Mutating an antibody Fv against phage lambda excisionase

The target is excisionase from Escherichia phage lambda: MYLTLQEWNARQRRPRSLETVRRWVRECRIFPPPVKDGREYLFHESAVKVDLNRPVTGGLLKRIRNGKKAKS

The starting Fv, with its heavy chain (HC) and light chain (LC) each numbered sequentially: VH: QVQLVQSGAEVKKPGSSVKVSCKASGGTFSFFIISWVRQAPGQGLEYLGEVDLMIDKTNYNKKFKGRVTITADKSTSTAYMELSSLRSEDTAVYYCARDKIRLSRSSPPGMYWGQGTMVTVSS VL: DVVMTQSPLSLPVTLGQPASISCRSSQSLVGRLGNNLLNWFQQRPGQSPRRLIYKASNRDSGVPDRFSGSGSGTDFTLKISRVEAEDVGVYYCMQDAQSPYTFGQGTKLEIK

Predicted structure:
């Protein structure tokens, strides 16, 4: 299932401003990366904000391996 | 109230450049896609390119590669299109259009067009 | 580039009668999520374009319900159930499945 930016943000433990989530998309901090389909950005329901300074967990690594190529 | 206001008409000589502005009001500028489309007199619509303000990325029609530059200034909510090395066949009305990234499944679409800017290229 | 071909290019119609405009693409317009990424635009004389239909069949805000879009893959249709005088203008299909986005040639709708 895919979510809009606002829907995905509302499901997070600590929702942030929409501008913050936009910046995370721009900086490639959402994994798997949102899919642009025409003029829409859609988040996979399991998408997470990744912390580039922390080790990648096994579950996150599996999602990375199963995802499509990243889009920036 | 959403409005897109473009800069005024221009007359240019071949070989020069033109920069058209498009000021958007209403909504959150960072969630817009600003597209540029032109229409030569009596002709159809032609896509030049766009800036995706969600990720700050431009895409260009390859027909215009190297001649079109699209930029935006978030502090003034203004997008710009610059066309260089002008030729007589670049004589056209240039439109900007704004589309909004959908934020929910029920969000209405939000596409709006500027009034157009006539650019005339003549000797 | 995806080539968009409209037919007819000129469409004289009697007031109150239906109208139908065809658009064919050189490639499938089905996106990664199964949507048909095809738009319809109207340009009235002397005006900026206006989007009527997005994703092949969804009316844009403020568009009367006499306008409808249908089709999938490479073949699409815009229908006007009862043509009104204000419908005079040029109609364009446009794909946003693949950059660069491309328009059809336009269909000029006129009242007989």
């Amino acid at each position: 299932m895919y979510l809009t930016l606002q829907e995905w943000n509302a499901r997070q433990r600590r929702p942030r401003s929409l501008e913050t989530v936009r910046r995370w998309v721009r900086e490639c901090r959402i994994f798997p990366p949102p899919v642009k389909d025409g003029r829409e950005y859609l988040f996979h329901e399991s998408a997470v904000k990744v912390d580039l300074n922390r080790p990648v967990t096994g579950g996150l690594l599996k999602r990375i391996r199963n995802g499509k190529k990243a889009k920036s | 109230q959403v409005q897109l206001v473009q800069s005024g008409a221009e007359v240019k000589k071949p070989g020069s450049s033109v920069k058209v502005s498009c000021k958007a009001s209403g909504g959150t500028f960072s969630f817009f896609i600003i597209s540029w489309v032109r229409q030569a007199p009596g002709q159809g619509l032609e896509y030049l390119g766009e800036v995706d303000l969600m990720i700050d990325k431009t895409n260009y029609n390859k027909k215009f590669k190297g001649r079109v530059t699209i930029t935006a200034d978030k502090s003034t909510s203004t997008a710009y299109m610059e066309l260089s090395s002008l030729r007589s066949e670049d004589t056209a009305v240039y439109y900007c259009a704004r589309d909004k990234i959908r934020l929910s499944r029920s969000s209405p679409p939000g596409m709006y067009w500027g009034q157009g800017t006539m650019v005339t290229v003549s000797s | 580039d995806v080539v968009m071909t409209q037919s007819p290019l000129s469409l004289p119609v009697t007031l109150g009668q239906p109208a139908s405009i065809s658009c064919r693409s050189s490639q499938s317009l089905v996106g990664r999520l199964g949507n048909n990424l095809l738009n319809w635009f109207q340009q009235r004389p002397g005006q900026s374009p206006r989007r009527l239909i997005y994703k092949a069949s969804n009316r844009d805000s403020g568009v009367p319900d006499r306008f409808s879009g249908s089709g999938s893959g490479t073949d699409f249709t815009l229908k006007i159930s009862r043509v009104e005088a204000e419908d005079v203008g040029v109609y364009y299909c446009m794909q946003d499945a693949q950059s660069p986005y491309t328009f059809g040639q336009g269909t000029k709708l006129e009242i007989k």

Every structure and every effect described here comes from comparing computed models, and none is measured.

Mutant 1. If HC Phe31 is changed to Trp, the complex is predicted to form about as readily as before. In CDR-H1, Phe lies against target Leu18, Glu19 and Arg22, while the larger Trp keeps only Glu19 and Arg22. Nearby, a backbone hydrogen bond to target Arg22 is lost and one to Arg26 appears, so gains and losses may cancel. The starting design remains the parent sequence.

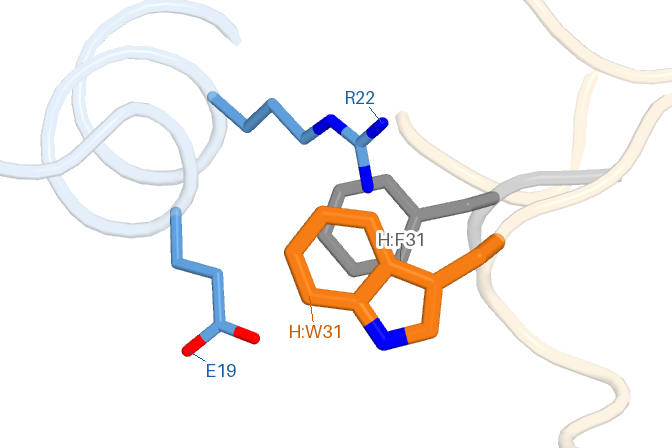
HC Phe31 to Trp beside target Glu19 and Arg22, with the old binder laid onto the new pose, the old side chain gray, the new one orange and target residues blue. Dashes in these pictures mark polar contacts in a single prediction; only those that persist from model to model count as bonds in the text.

Mutant 2. Combining HC Ile33 to Thr, HC Asp52 to Val and HC Asp99 to Gln makes for a far worse predicted binder. In the parent sequence, HC Ile33 and Asp99 both rest against target Arg39, with Asp99 forming a salt bridge. HC Asp52 pairs with target Lys36 and hydrogen-bonds to Tyr41. The mutant cannot be placed reliably, so its contacts are unknown. Removing acids that face basic residues is a plausible cause, but no single mutation can be blamed.

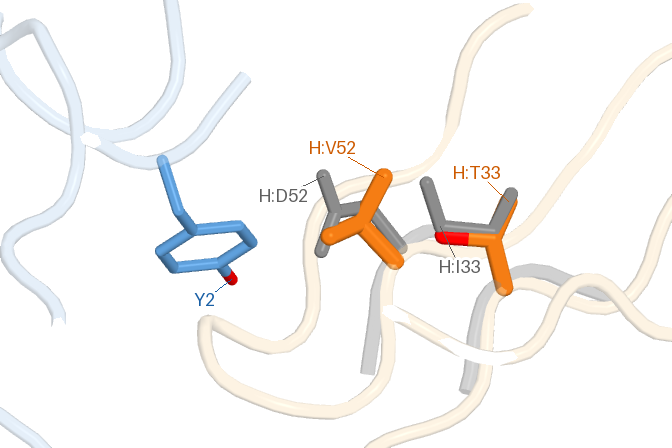
HC Asp52 to Val and HC Ile33 to Thr with target Tyr2, the old binder overlaid on the new pose.

Mutant 3. Set against the parent sequence, LC Arg32 to Tyr is about equal in computed binding. This CDR-L1 residue keeps its contact with target Val35, leaves Lys68, and gains packing and a backbone hydrogen bond with Asp37. Its neighbour, LC Leu33, loses contact with target Tyr2 and Asp37, which may offset the gain. Arg stays.

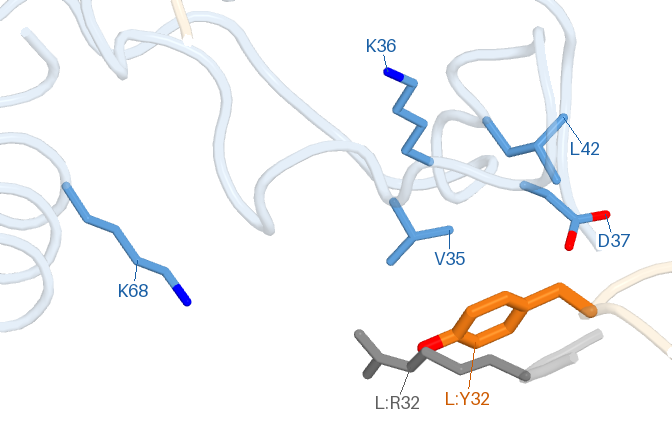
LC Arg32 to Tyr among target Val35, Lys36, Asp37, Leu42 and Lys68.

Mutant 4. After HC Met54 to Phe, modelled binding moves upward. Met, in CDR-H2, sits against target Arg22, Val25 and Tyr41 and makes a backbone hydrogen bond to Arg22. Phe preserves all of this and also reaches target Leu5. The rigid ring probably fills this largely nonpolar patch more completely than the flexible Met. HC Ser30 also gains a backbone hydrogen bond to target Arg22, while HC Ile55 leaves target Arg26. This mutant becomes the parent sequence.

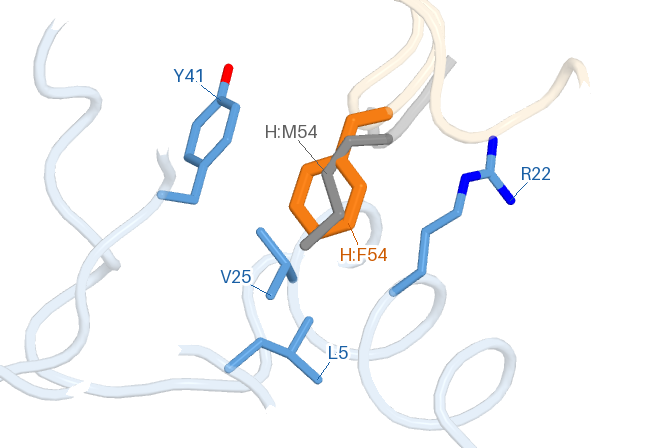
HC Met54 to Phe with target Leu5, Arg22, Val25 and Tyr41.

Mutant 5. According to the model, the combination of HC Ser30 to Asp, HC Asp99 to Glu and LC Tyr101 to Leu likely diminishes binding. HC Ser30 hydrogen-bonds to target Glu19 and, through the backbone, to Arg22. Asp trades these bonds for a salt bridge with Arg22, but puts a negative charge beside Glu19. HC Glu99 keeps the salt bridge to target Arg39, which LC residue 101 only grazes as either Tyr or Leu. Repulsion at HC position 30 may contribute, though it is not tested alone.

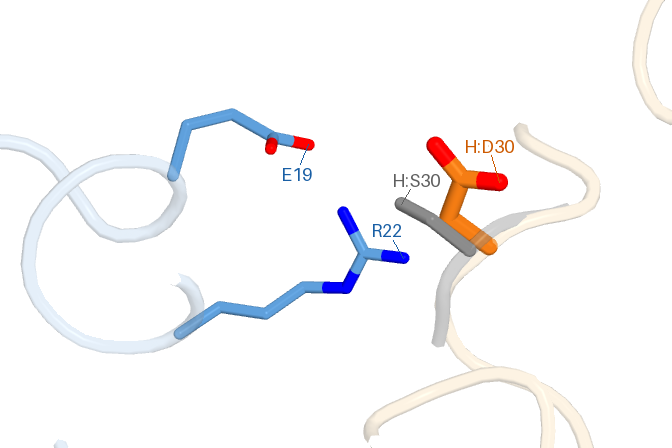
HC Ser30 to Asp beside target Glu19 and Arg22.

Mutant 6. If the binder takes HC Ser30 to Asp, HC Ile33 to Gln and LC Tyr101 to Leu, the complex is expected to form less readily. HC Asp30 again exchanges the serine's hydrogen bonds for a salt bridge to target Arg22. HC Gln33 hydrogen-bonds to target Lys36 but gives up the packing of Ile against Arg39, and LC Leu101 makes no lasting contact. HC Glu50 also loses its salt bridges to target Lys36 and Arg39, so the cost may lie partly in that charged network.

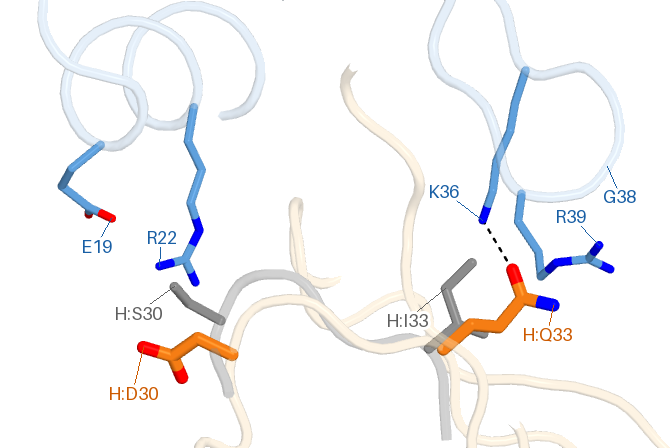
HC Ser30 to Asp and HC Ile33 to Gln with target Glu19, Arg22, Lys36, Gly38 and Arg39.

Mutant 7. LC Asn35 to Arg makes for a worse binder in the model. The hydrogen bond from this CDR-L1 position to target Asp37 becomes a salt bridge, which looks favorable locally. However, HC Glu50 and HC Asp99 both lose their salt bridges to target Arg39. Accommodating the long Arg may disturb the target turn that follows Asp37, costing more than the new pair returns.

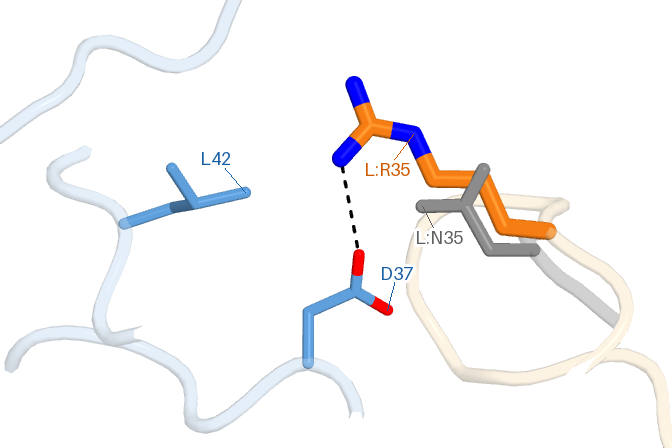
LC Asn35 to Arg near target Asp37 and Leu42.

Mutant 8. HC Phe31 to Trp, now set against the parent sequence carrying HC Phe54, is inferior in predicted binding. Trp keeps the contacts of Phe with target Leu18 and Arg22 and adds packing and a hydrogen bond with Glu19. Next door, HC Ser30 loses its hydrogen bonds to target Glu19 and Arg22 and its packing against Arg22. The bigger ring seems to gain at its neighbour's expense, and Ser30 has more to lose here than in mutant 1.

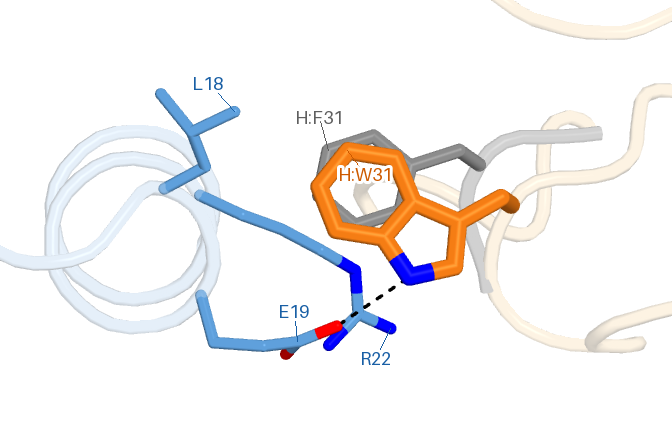
HC Phe31 to Trp with target Leu18, Glu19 and Arg22.

Mutant 9. With HC Ser35 to Gln, computed binding moves downward. Ser lies just within reach of target Arg39, and the longer Gln hydrogen-bonds to it. Arg39 in turn loses its packing with HC Ile33 and its salt bridge with HC Glu50, which suggests that the neutral amide displaces better partners.

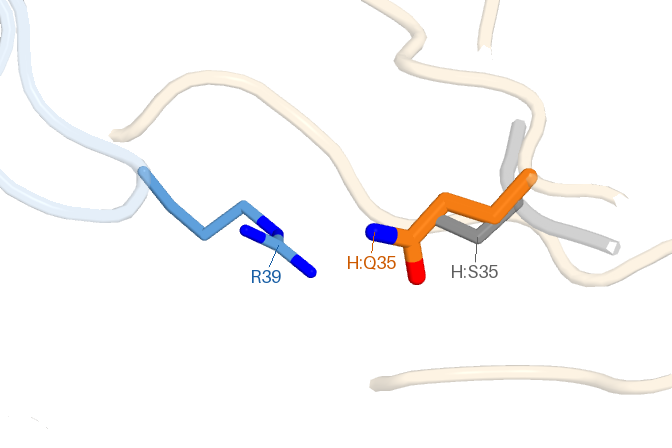
HC Ser35 to Gln beside target Arg39.

Mutant 10. By the model's account, HC Phe31 to Tyr likely weakens binding. Like Trp, Tyr retains target Leu18 and Arg22 and hydrogen-bonds to Glu19. HC Ser30 again loses its bond to target Glu19 and its packing against Arg22, and HC Phe54 exchanges target Val25 for Leu18. A hydrogen-bonding ring here appears to compete with HC Ser30 for the same partner. Phe stays.

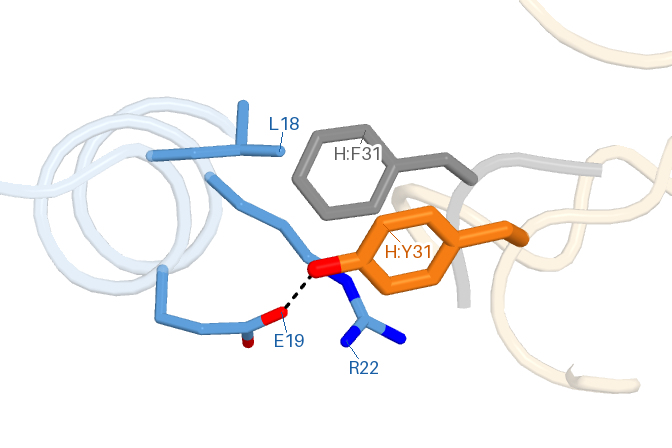
HC Phe31 to Tyr with target Leu18, Glu19 and Arg22.

Mutant 11. If HC Ser35 is changed to Asp, the complex is predicted to form about as readily as with the parent sequence. A marginal contact with target Arg39 becomes a salt bridge, without the losses around Arg39 seen with Gln, although HC Arg105 stops packing against target Glu7. Arg39 already pairs with HC Glu50 and Asp99, so another acid may add little. The mutation is not kept.

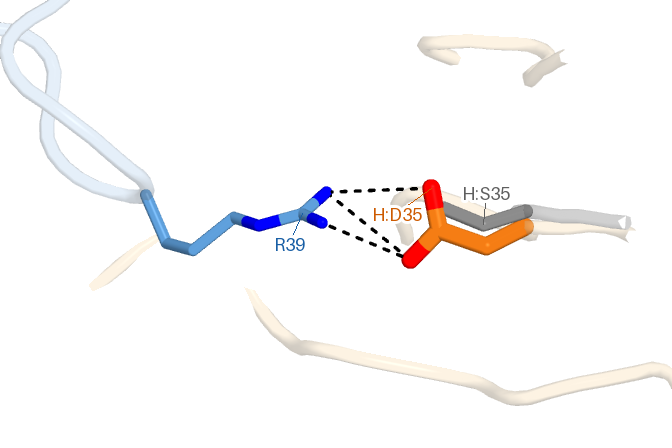
HC Ser35 to Asp beside target Arg39.

Mutant 12. Together, HC Asp99 to Glu, HC Lys100 to Asp and LC Tyr101 to Leu make for an essentially unchanged predicted binder. HC Glu99 preserves the salt bridge to target Arg39, HC Asp100 drops the faint contact Lys has with that residue, and LC position 101 stays peripheral. Target Leu5 passes from HC Phe54 to HC Phe31. HC Glu99 and LC Leu101 also occur in mutant 5, so their tolerance here casts suspicion on HC Asp30, without proving it responsible. The parent sequence stands.

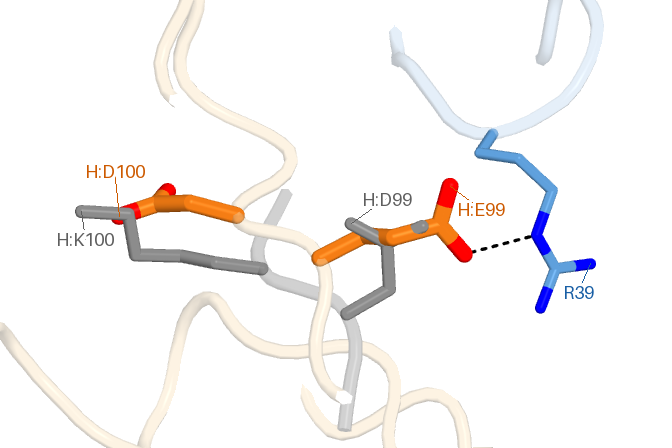
HC Asp99 to Glu and HC Lys100 to Asp with target Arg39.

Mutant 13. The mutant carrying HC Glu50 to Asp, HC Arg102 to Glu and LC Leu33 to His is slightly inferior to the parent sequence in modelled binding. The shorter HC Asp50 no longer reaches target Lys36 or Arg39. HC Glu102 gains a salt bridge to target Arg39 but sits near the like charge of Glu40. LC His33 hydrogen-bonds to target Glu40 and the Tyr2 backbone, while giving up the contacts of Leu with Val35 and Asp37. The new polar contacts may repay part of what is lost.

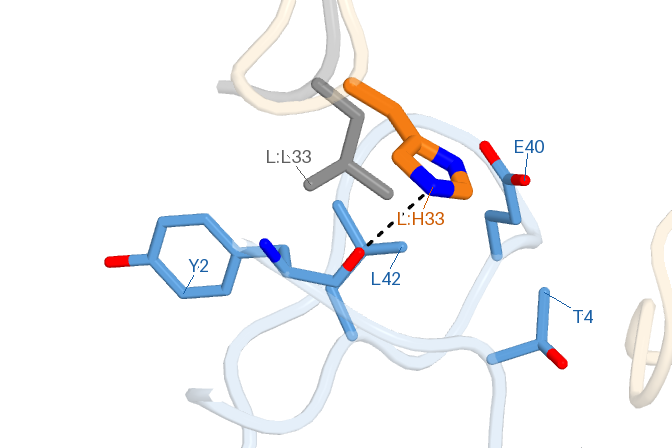
LC Leu33 to His with target Tyr2, Thr4, Glu40 and Leu42, the old binder overlaid on the new pose.

Mutant 14. After HC Ile101 to Met, LC Leu33 to Asp and LC Leu37 to Tyr, predicted binding moves sharply downward. In the parent sequence, HC Ile101 touches target Tyr41, LC Leu37 touches target Asp37, and LC Leu33 nestles among target Tyr2, Val35, Asp37 and Leu42. The model finds no trustworthy arrangement for the mutant. An acid would probably suit that partly nonpolar, partly acidic site poorly, but either of the other mutations could share the blame.

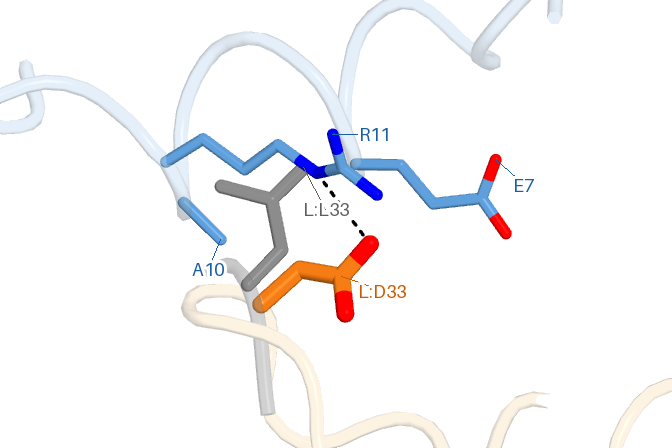
LC Leu33 to Asp with target Glu7, Ala10 and Arg11, the old binder overlaid on the new pose.

Mutant 15. From what the model says, HC Lys100 to Glu likely enhances binding slightly. Both side chains only skim target Arg39 from CDR-H3. Nearby, HC Arg102 gains a salt bridge to target Glu40, but that also happens in mutants 6, 7 and 9, so the contacts do not fully explain the result. A longer-range attraction to the basic target is possible. This mutant becomes the parent sequence.

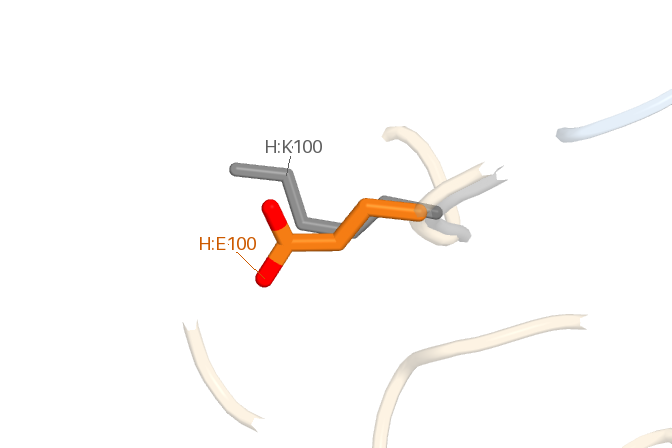
HC Lys100 to Glu, with no target residue close enough to draw.

Mutant 16. If the binder takes HC Asp99 to Met, HC Gly110 to Lys and LC Gly31 to Arg, the complex is predicted to form more readily. HC Met99 still lies against target Arg39 but cannot form the salt bridge, and LC Asp96 now makes one instead. The like charge of LC Arg51 is no longer close to target Arg39, and LC Leu37 gains contact with target Gly38. Neither glycine position contacts the target steadily before or after, so any effect there is presumably indirect. A better environment for Arg39 may explain the gain, though no mutation can be credited alone. All three are kept.

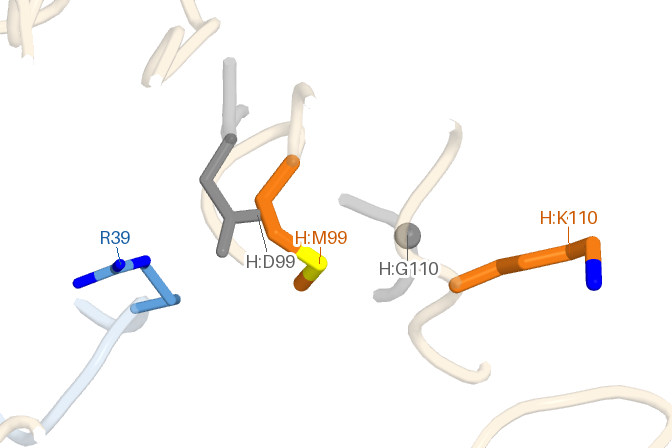
HC Asp99 to Met and HC Gly110 to Lys with target Arg39.

The best design is mutant 16, which is predicted to bind far better than the start and has a confidently modelled interface. It carries HC Met54 to Phe, HC Asp99 to Met, HC Lys100 to Glu, HC Gly110 to Lys and LC Gly31 to Arg.

Its sequence is: VH: QVQLVQSGAEVKKPGSSVKVSCKASGGTFSFFIISWVRQAPGQGLEYLGEVDLFIDKTNYNKKFKGRVTITADKSTSTAYMELSSLRSEDTAVYYCARMEIRLSRSSPPKMYWGQGTMVTVSS VL: DVVMTQSPLSLPVTLGQPASISCRSSQSLVRRLGNNLLNWFQQRPGQSPRRLIYKASNRDSGVPDRFSGSGSGTDFTLKISRVEAEDVGVYYCMQDAQSPYTFGQGTKLEIK

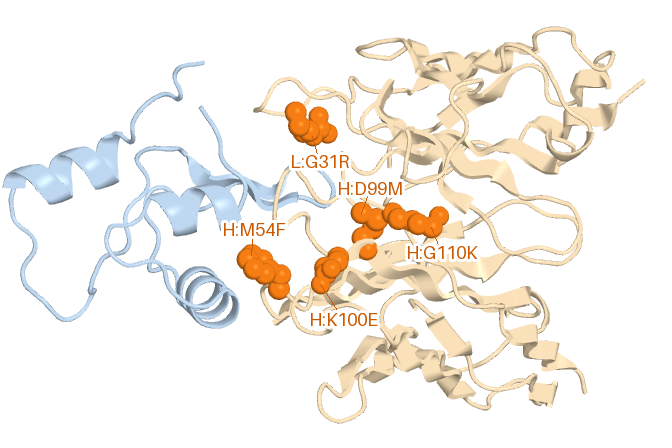
The whole final complex, with the target pale blue, the binder pale orange and the side chains that differ from the start as orange spheres.

Against this target, the predictions favor Phe at HC 54, where the ring meets target Leu5, Arg22, Val25 and Tyr41. Along the target helix bearing Glu19 and Arg22, they favor a small, neutral hydrogen-bonding residue at HC 30 and Phe at HC 31, while HC Asp56 pairs with target Arg22 and Arg26. Target Lys36 and Arg39 are met by acids at HC 50, HC 52 and LC 96, with nonpolar HC Ile33 and Met99 lying against the arginine. The target's acids find complementary partners too: Asp37 with LC Asn35 and Lys55, Glu40 with LC Lys55 and HC Arg102, and Glu7 with HC Arg105. Nonpolar LC Leu33 covers target Tyr2, Val35 and Leu42, and Glu is slightly preferred to Lys at HC 100.

The predictions disfavor Trp or Tyr at HC 31 once HC Phe54 is present, Gln at HC 35 and Arg at LC 35. Asp at HC 30 or LC 33 is also suspect, though each appears only alongside other mutations. A new hydrogen bond or salt bridge repeatedly fails to raise predicted binding when other residues lose their contacts, so each mutation is best judged by its effect on the whole interface.